Engineer: This site pairs an arginine-rich flank with a shallow helical surface of glycines, alanines and a protruding histidine. How does one binder accommodate both the charges and the flat patches? The target is a metal/formaldehyde-sensitive transcriptional repressor, and the starting design is a 66-residue minibinder.

Target: MSHLTHPEDKSALLSRIRRLKGQIEAIERAVEADRDCGGILHLVASVRGAVSGLTAELIESHLAHHIREVDDPEARRRGAEELSKALRIYLK

Starting design: MLEEIREKLRELIEEAVKNGEEIDESSSAEFIAEVFLQNGYSPDYGEDNYDEIYDIFDEVLAEIQQ

The two are predicted to dock like this:
């Protein structure tokens, strides 16, 4: 089960998500307004950066809270296995 | 190049505020895209430096709104 247990990590993730929603809305507005393709491509590049940043934040949060800060060796091993599975999905 | 982007963002945001536009963090994507378009910057640079550029936007906006 995915666990975003720390309020600060949840707040940071939600902030990134909120900004990403705004970026998608900016693309929608640009398309509706028939803005030039160059401008839209820059908006799309920002979305790609935002998704990359969100992915990095999730990986860092998992590493901190389910591996680095875990004292029980068996629980730490399970945390590492979960991260390994997630990485195979995101990096294929 | 980040300092150049900061200067260009400041100019664009200040002009918009002078013209009565309401600007907050939700405006960031459009301002950044416009700076990149006007100056011929690479979309890859915007993607690769996303966090730094959006931090710059937030800093500039905060300075202007003081």
């Amino acid at each position: 089960m995915s666990h975003l247990t720390h309020p600060e990590d949840k707040s940071a993730l939600l902030s990134r998500i909120r900004r990403l929603k705004g970026q998608i809305e900016a693309i929608e507005r640009a398309v509706e307004a028939d803005r030039d393709c160059g401008g839209i491509l820059h908006l799309v590049a920002s979305v790609r950066g935002a998704v990359s940043g969100l992915t990095a934040e999730l990986i860092e949060s998992h590493l901190a809270h389910h591996i680095r800060e875990v004292d029980d060796p068996e629980a730490r091993r399970r945390g590492a296995e979960e991260l390994s599975k997630a990485l195979r999905i995101y990096l294929k | 190049m980040l300092e150049e982007i900061r200067e260009k963002l400041r100019e664009l945001i200040e002009e918009a505020v002078k013209n009565g536009e309401e600007i907050d963090e939700s405006s960031s994507a459009e301002f950044i895209a416009e700076v990149f378009l006007q100056n011929g910057y690479s979309p890859d640079y915007g993607e690769d430096n996303y966090d730094e550029i959006y931090d710059i936007f937030d800093e500039v906006l905060a300075e202007i709104q003081q």

Analyst: Every structure and effect on binding here comes from computation, not experiment. Each mutant is built on the incumbent, the best design so far, and compared with it. Residues are the binder's unless marked as the target's.

Engineer: Glu25, in helix 2, forms a salt bridge with target Arg19. What's E25N likely to do to binding?

Analyst: Likely nothing, so the starting design stays. Asn25 only grazes that arginine, and Ala33 loses its contact with target His42. The bridge appears dispensable.

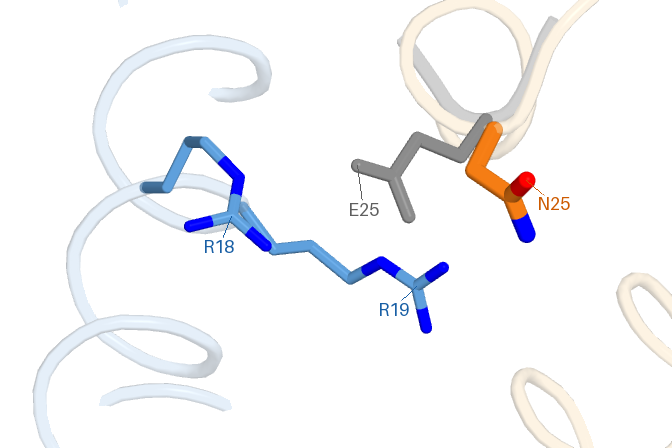
E25N beside target Arg18 and Arg19, with the old side chain gray, the new one orange and target residues blue. Here and below, any dashes link polar atoms that lie close in one sampled model; the text counts only contacts that most of the models share.

Engineer: In helix 3, Gly46 has no steady contact, while Tyr50 hydrogen-bonds to target Gln23 and lies against target Ser46, Gly49 and Ala50. Should G46L with Y50V go into the affinity-maturation round?

Analyst: Yes; predicted binding improves greatly, and this mutant becomes the incumbent. Leu46 covers target His42 and Ala45, and Val50 still meets target Ser46 and Gly49. Asp55 gains a salt bridge to target Arg19, while Tyr54 trades its hydrogen bond to target Gln23 for packing. Aliphatic side chains may fit this shallow surface better, though neither substitution can take sole credit.

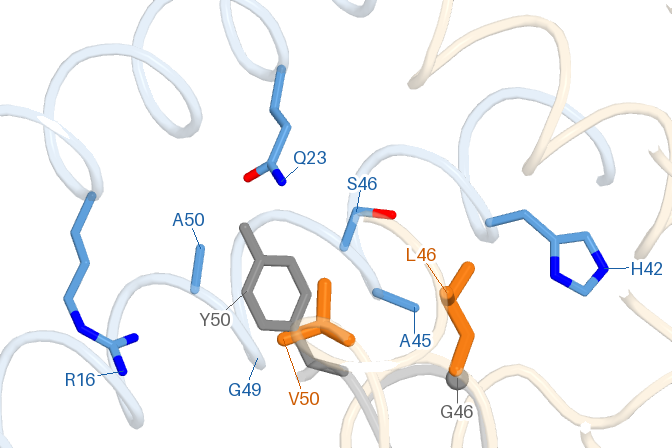
G46L and Y50V with target Gln23, His42, Ala45, Ser46 and Gly49.

Engineer: Pro43 rests on target His42. Is P43W enhancing, neutral or detrimental for affinity?

Analyst: Severely detrimental, as modelled. No reliable bound arrangement emerges, so contacts can't explain it. The indole may simply be too bulky.

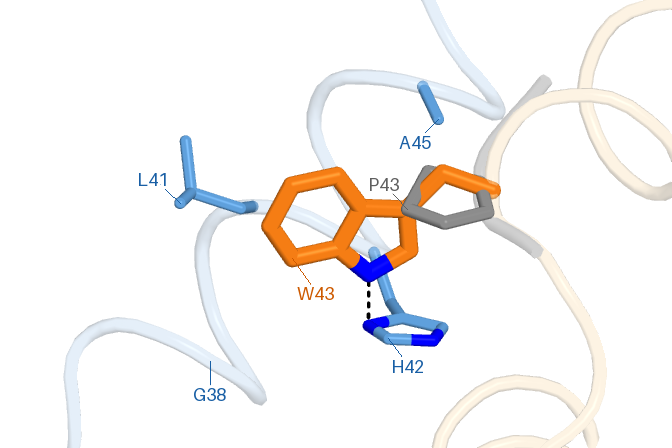
P43W with target Gly38, Leu41, His42 and Ala45.

Engineer: Phe36 also touches target His42, and Asp58 pairs with target Arg19. Does F36I with D58S favour binding or disfavour it?

Analyst: It strongly disfavours predicted binding. Ile36 meets target His42 and Leu43, but Ser58 has no steady partner. The binder shifts, separating Glu30 from target Ala26 and Leu37 from target Gly38 and His42. Losing either the ring or the charge could be responsible.

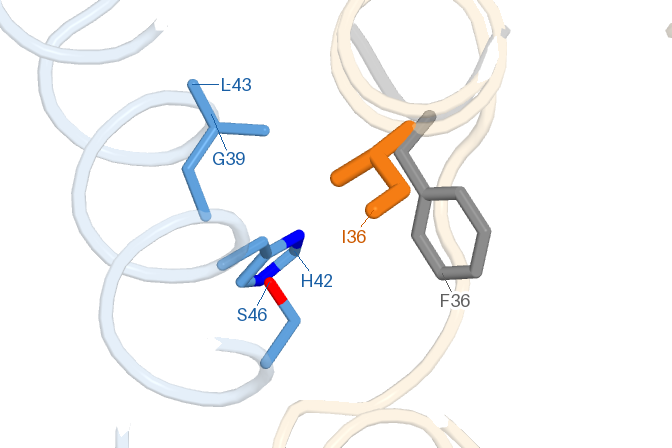
F36I with target Gly39, His42 and Leu43, the old binder superimposed on the new pose.

Engineer: Glu30 touches target Ala26 and bridges to target Arg29. If E30Q were combined with P43I, replacing the proline on target His42, would the binder lose grip?

Analyst: Yes, its grip is expected to loosen. Ile43 reaches target Leu41, His42 and Ala45, but Gln30 makes only glancing contacts, and Leu37 leaves target Gly38. The lost bridge or the lost proline rigidity may outweigh the added packing.

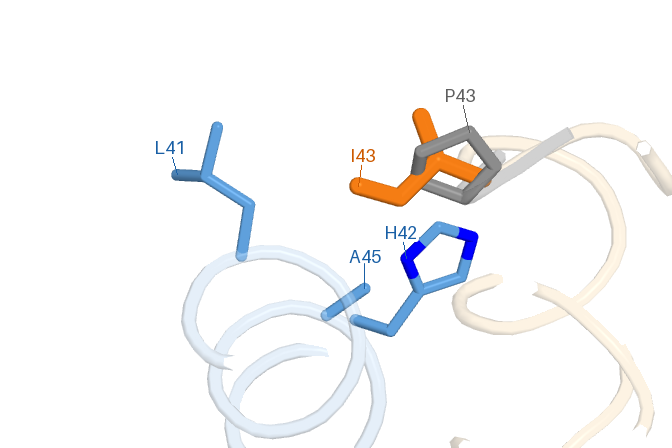
P43I with target Leu41, His42 and Ala45.

Engineer: Asp55 pairs with target Arg19. What's D55Q likely to do?

Analyst: Likely diminish binding sharply. The mutant has no dependable placement, so I can only infer that negative charge helps near the target's arginines.

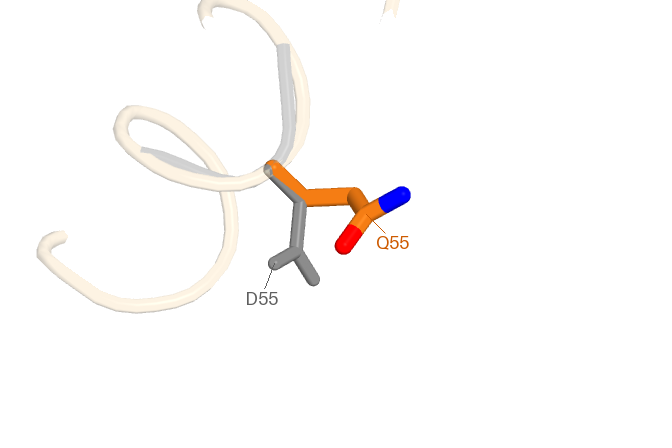
D55Q, with the old binder superimposed on the new pose.

Engineer: Leu46 covers target His42 and Ala45. Should L46S go forward?

Analyst: No; it badly undermines computed binding. The new serine hydrogen-bonds to target Ser46, which Tyr54 leaves while bonding to target Gln23. Asp51 replaces Asp58 in pairing with target Arg19. A hydrogen bond seems poor compensation for leucine's nonpolar cover.

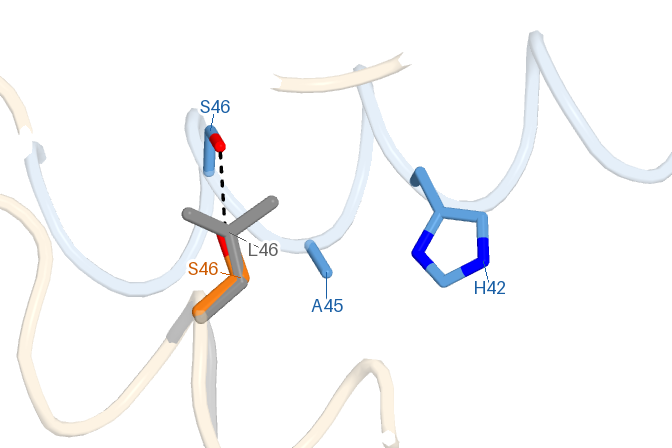
L46S with target His42, Ala45 and Ser46.

Engineer: Tyr41, in a loop, just brushes target His42. How would you classify Y41I?

Analyst: Neutral in the prediction, so it isn't kept. Ile41 hydrogen-bonds to target His42 through its backbone, and Leu46 adds contact with target Ser46. A backbone bond needs no particular side chain, which may explain the tolerance.

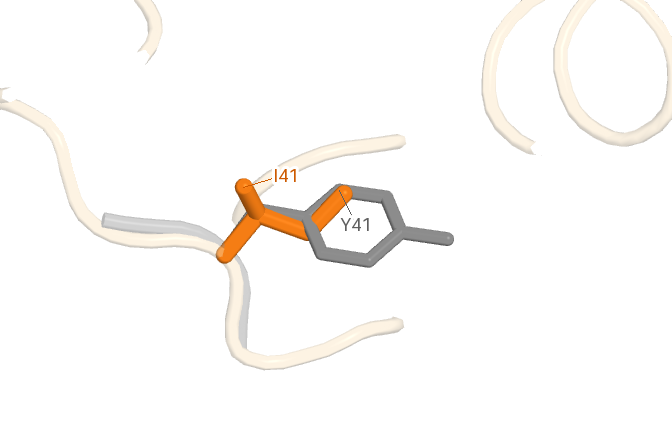
Close-up of Y41I.

Engineer: Pro43 and Leu46 share target His42, with the leucine also on target Ala45. Does P43T with L46S favour binding or disfavour it?

Analyst: Disfavours it, as computed. Thr43 touches both those target residues, while the serine again bonds to target Ser46, with the same rearrangements nearby. The setback is smaller than with L46S alone, so threonine may restore some of the missing cover.

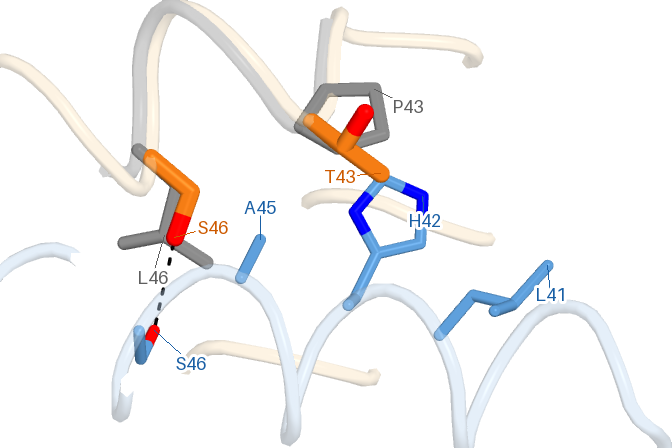
P43T and L46S with target Leu41, His42, Ala45 and Ser46.

Engineer: If L46W put tryptophan where leucine meets target His42 and Ala45, would the binder lose grip?

Analyst: Yes, its predicted grip loosens greatly. Trp46 contacts target His42, Leu43 and Ser46 but misses target Ala45. Tyr54 leaves target Ser46, and Asp51 takes over from Asp55 at target Arg19. Shape apparently matters as well as hydrophobicity.

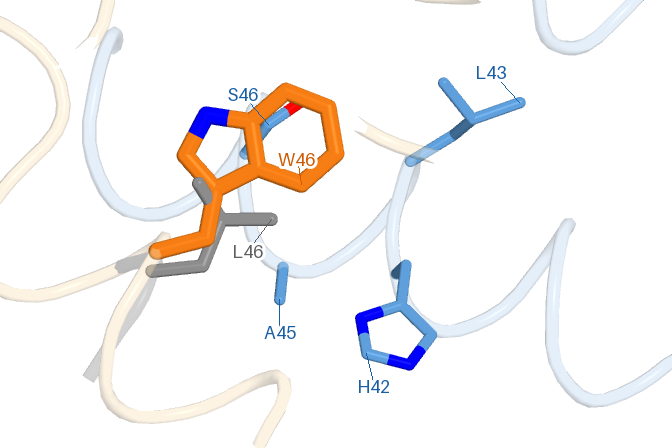
L46W with target His42, Leu43, Ala45 and Ser46.

Engineer: Ala29 sits against target Gln23, and Glu30 against target Ala26 and Arg29. What's A29W with E30V likely to do?

Analyst: Likely weaken binding a great deal, with no trustworthy complex to inspect. Crowding at 29 and charge loss at 30 are both plausible causes.

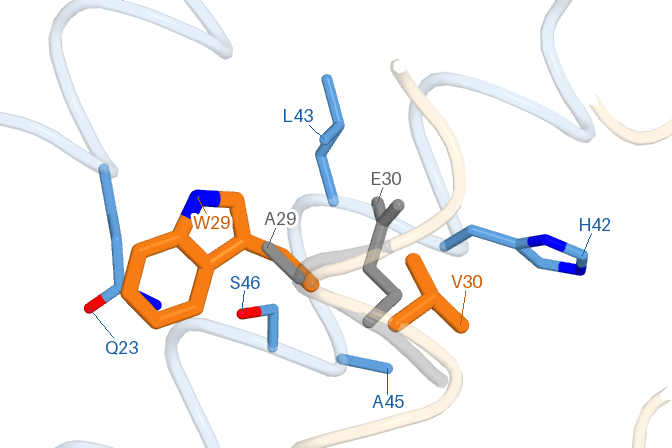
A29W and E30V with target Gln23, His42 and Leu43, the old binder superimposed on the new pose.

Engineer: Ser26 scarcely reaches target Arg29. Should S26V go into the maturation round?

Analyst: Yes; it boosts predicted binding and joins the incumbent. Val26 nestles against target Glu25, Ala26 and Arg29, probably burying nonpolar surface that serine leaves open. The binder's Glu25 gains contact with target Arg18, and Leu46 with target Ser46. Tyr54 moves its hydrogen bond from target Ser46 to target Gln23. Asp55 loses its bridge, so that particular pairing seems not to be essential.

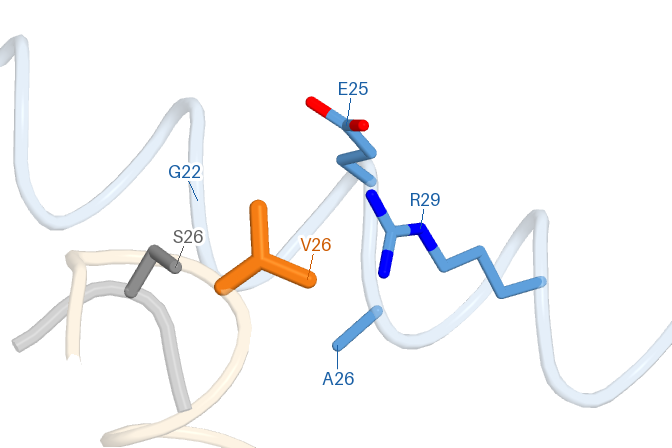
S26V with target Gly22, Glu25, Ala26 and Arg29.

Engineer: The binder's Glu25 now lies along target Arg18 and Arg19. Is E25R enhancing, neutral or detrimental?

Analyst: Highly detrimental in the prediction, and no convincing placement remains. Since asparagine is tolerated in the starting design, charge repulsion or bulk is a likelier cause than the missing acid.

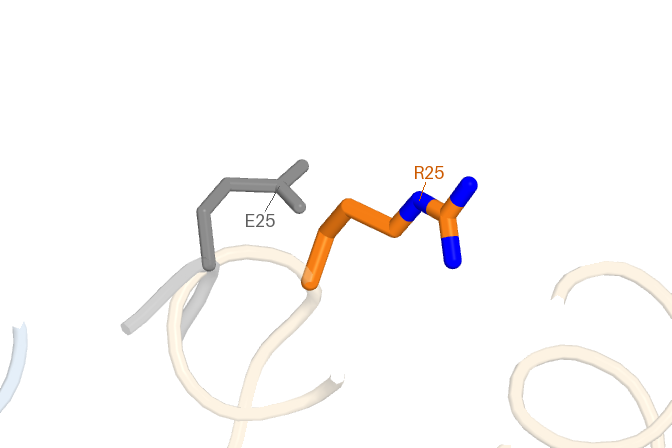
E25R, with the old binder superimposed on the new pose.

Engineer: Take that same glutamate along with Val26, which rests on target Glu25, Ala26 and Arg29. Does E25D with V26N favour binding?

Analyst: It disfavours modelled binding. Asp25 holds no steady contact, and Asn26 only skims target Arg29. Both positions lose packing, perhaps because one residue is shorter and the other polar, but their shares can't be separated.

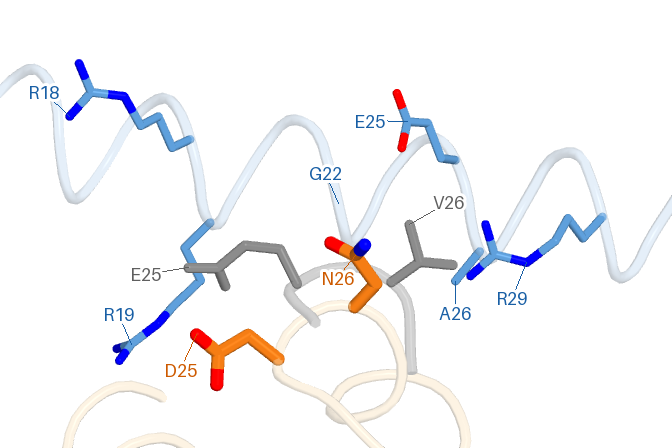
E25D and V26N with target Arg18, Arg19, Glu25, Ala26 and Arg29.

Engineer: Phe36 leans on target His42, and Leu37 on target Gly38 and Gly39. Would a mutant with F36Q and L37I lose grip?

Analyst: Yes, a looser grip is predicted. Gln36 hardly reaches the histidine, Ile37 contacts it instead of the glycines, and Leu46 loses target Ala45. Together they probably leave this flat patch less well covered.

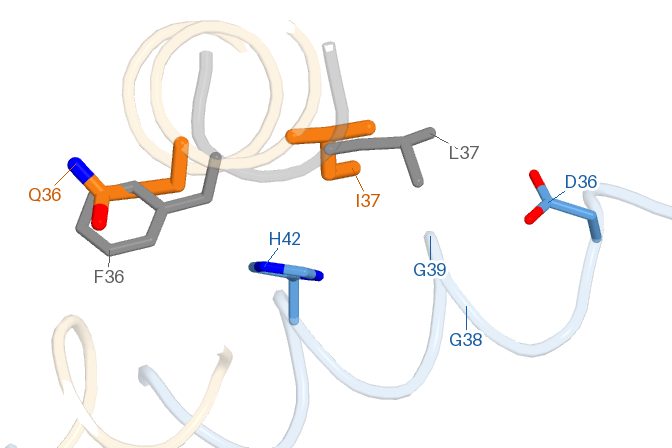
F36Q and L37I with target Asp36, Gly38, Gly39 and His42.

Engineer: Leu46 now spans target His42, Ala45 and Ser46. What's L46T likely to do?

Analyst: Likely diminish binding. Thr46 hydrogen-bonds to the histidine and still touches the other two. As with serine, a polar bond apparently can't replace leucine's packing against the ring.

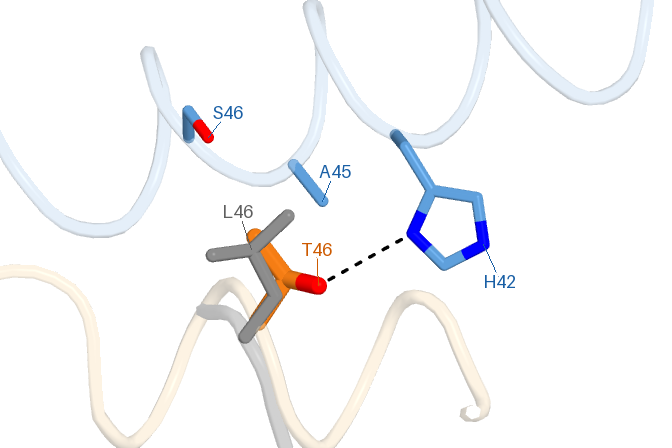
L46T with target His42, Ala45 and Ser46.

Engineer: Leu37 lies over target Gly38 and Gly39. Should L37T go forward?

Analyst: Optional; computed binding seems unaffected, and the incumbent stays. Thr37 keeps target Gly39 and adds a hydrogen bond to target His42, which may offset the lost glycine contact.

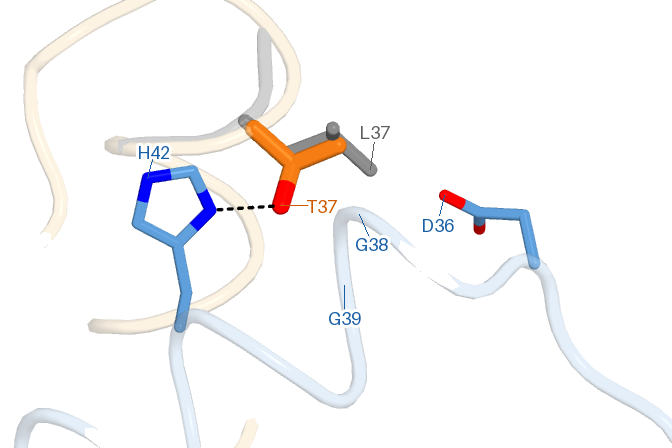
L37T with target Asp36, Gly38, Gly39 and His42.

Engineer: Ala29 touches target Gln23. How would you classify A29M?

Analyst: Strongly detrimental to predicted affinity. There is no credible complex to read contacts from, but together with the mutant containing A29W, it suggests that there is little room here.

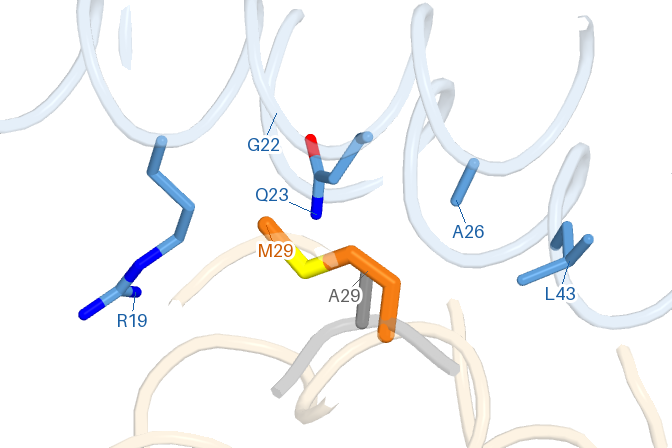
A29M with target Arg19, Gly22, Gln23, Ala26 and Leu43.

Engineer: Which design comes out best?

Analyst: The one carrying S26V, G46L and Y50V. It is predicted to bind far better than the start, with a confidently modelled interface.

Final design: MLEEIREKLRELIEEAVKNGEEIDEVSSAEFIAEVFLQNGYSPDYLEDNVDEIYDIFDEVLAEIQQ

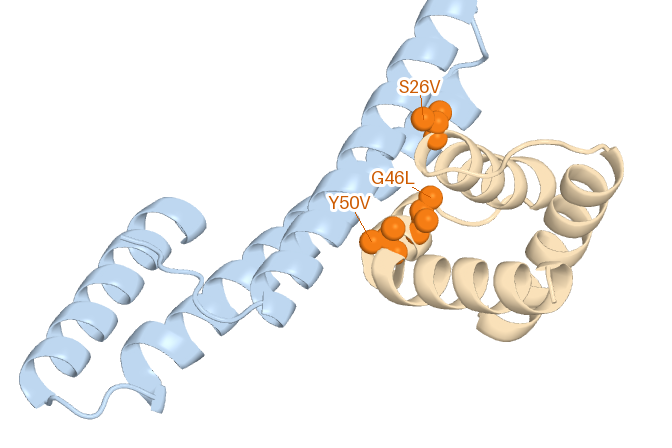
The final complex, with the target pale blue, the binder pale orange and the side chains from S26V, G46L and Y50V as orange spheres.

Engineer: So what does this target want from a binder?

Analyst: The predictions favour moderately sized aliphatic side chains on its shallow surfaces. The clearest cases are Leu46 over target His42, Ala45 and Ser46, and Val26 against target Glu25, Ala26 and Arg29. Val50 fits over target Gly49, though its own contribution isn't isolated. Ala33, Phe36 and Pro43 surround target His42, while Ala29 and Tyr54 meet target Gln23.

They also favour acids facing the arginines. Glu47 bridges to target Arg48 and Asp51 to target Arg16, and Asp55 seems worth keeping even without a lasting bridge. There is some latitude for Asn25, Thr37 and Ile41. Avoid arginine at 25, bulk at 29, tryptophan at 43 or 46, and small polar residues at 46.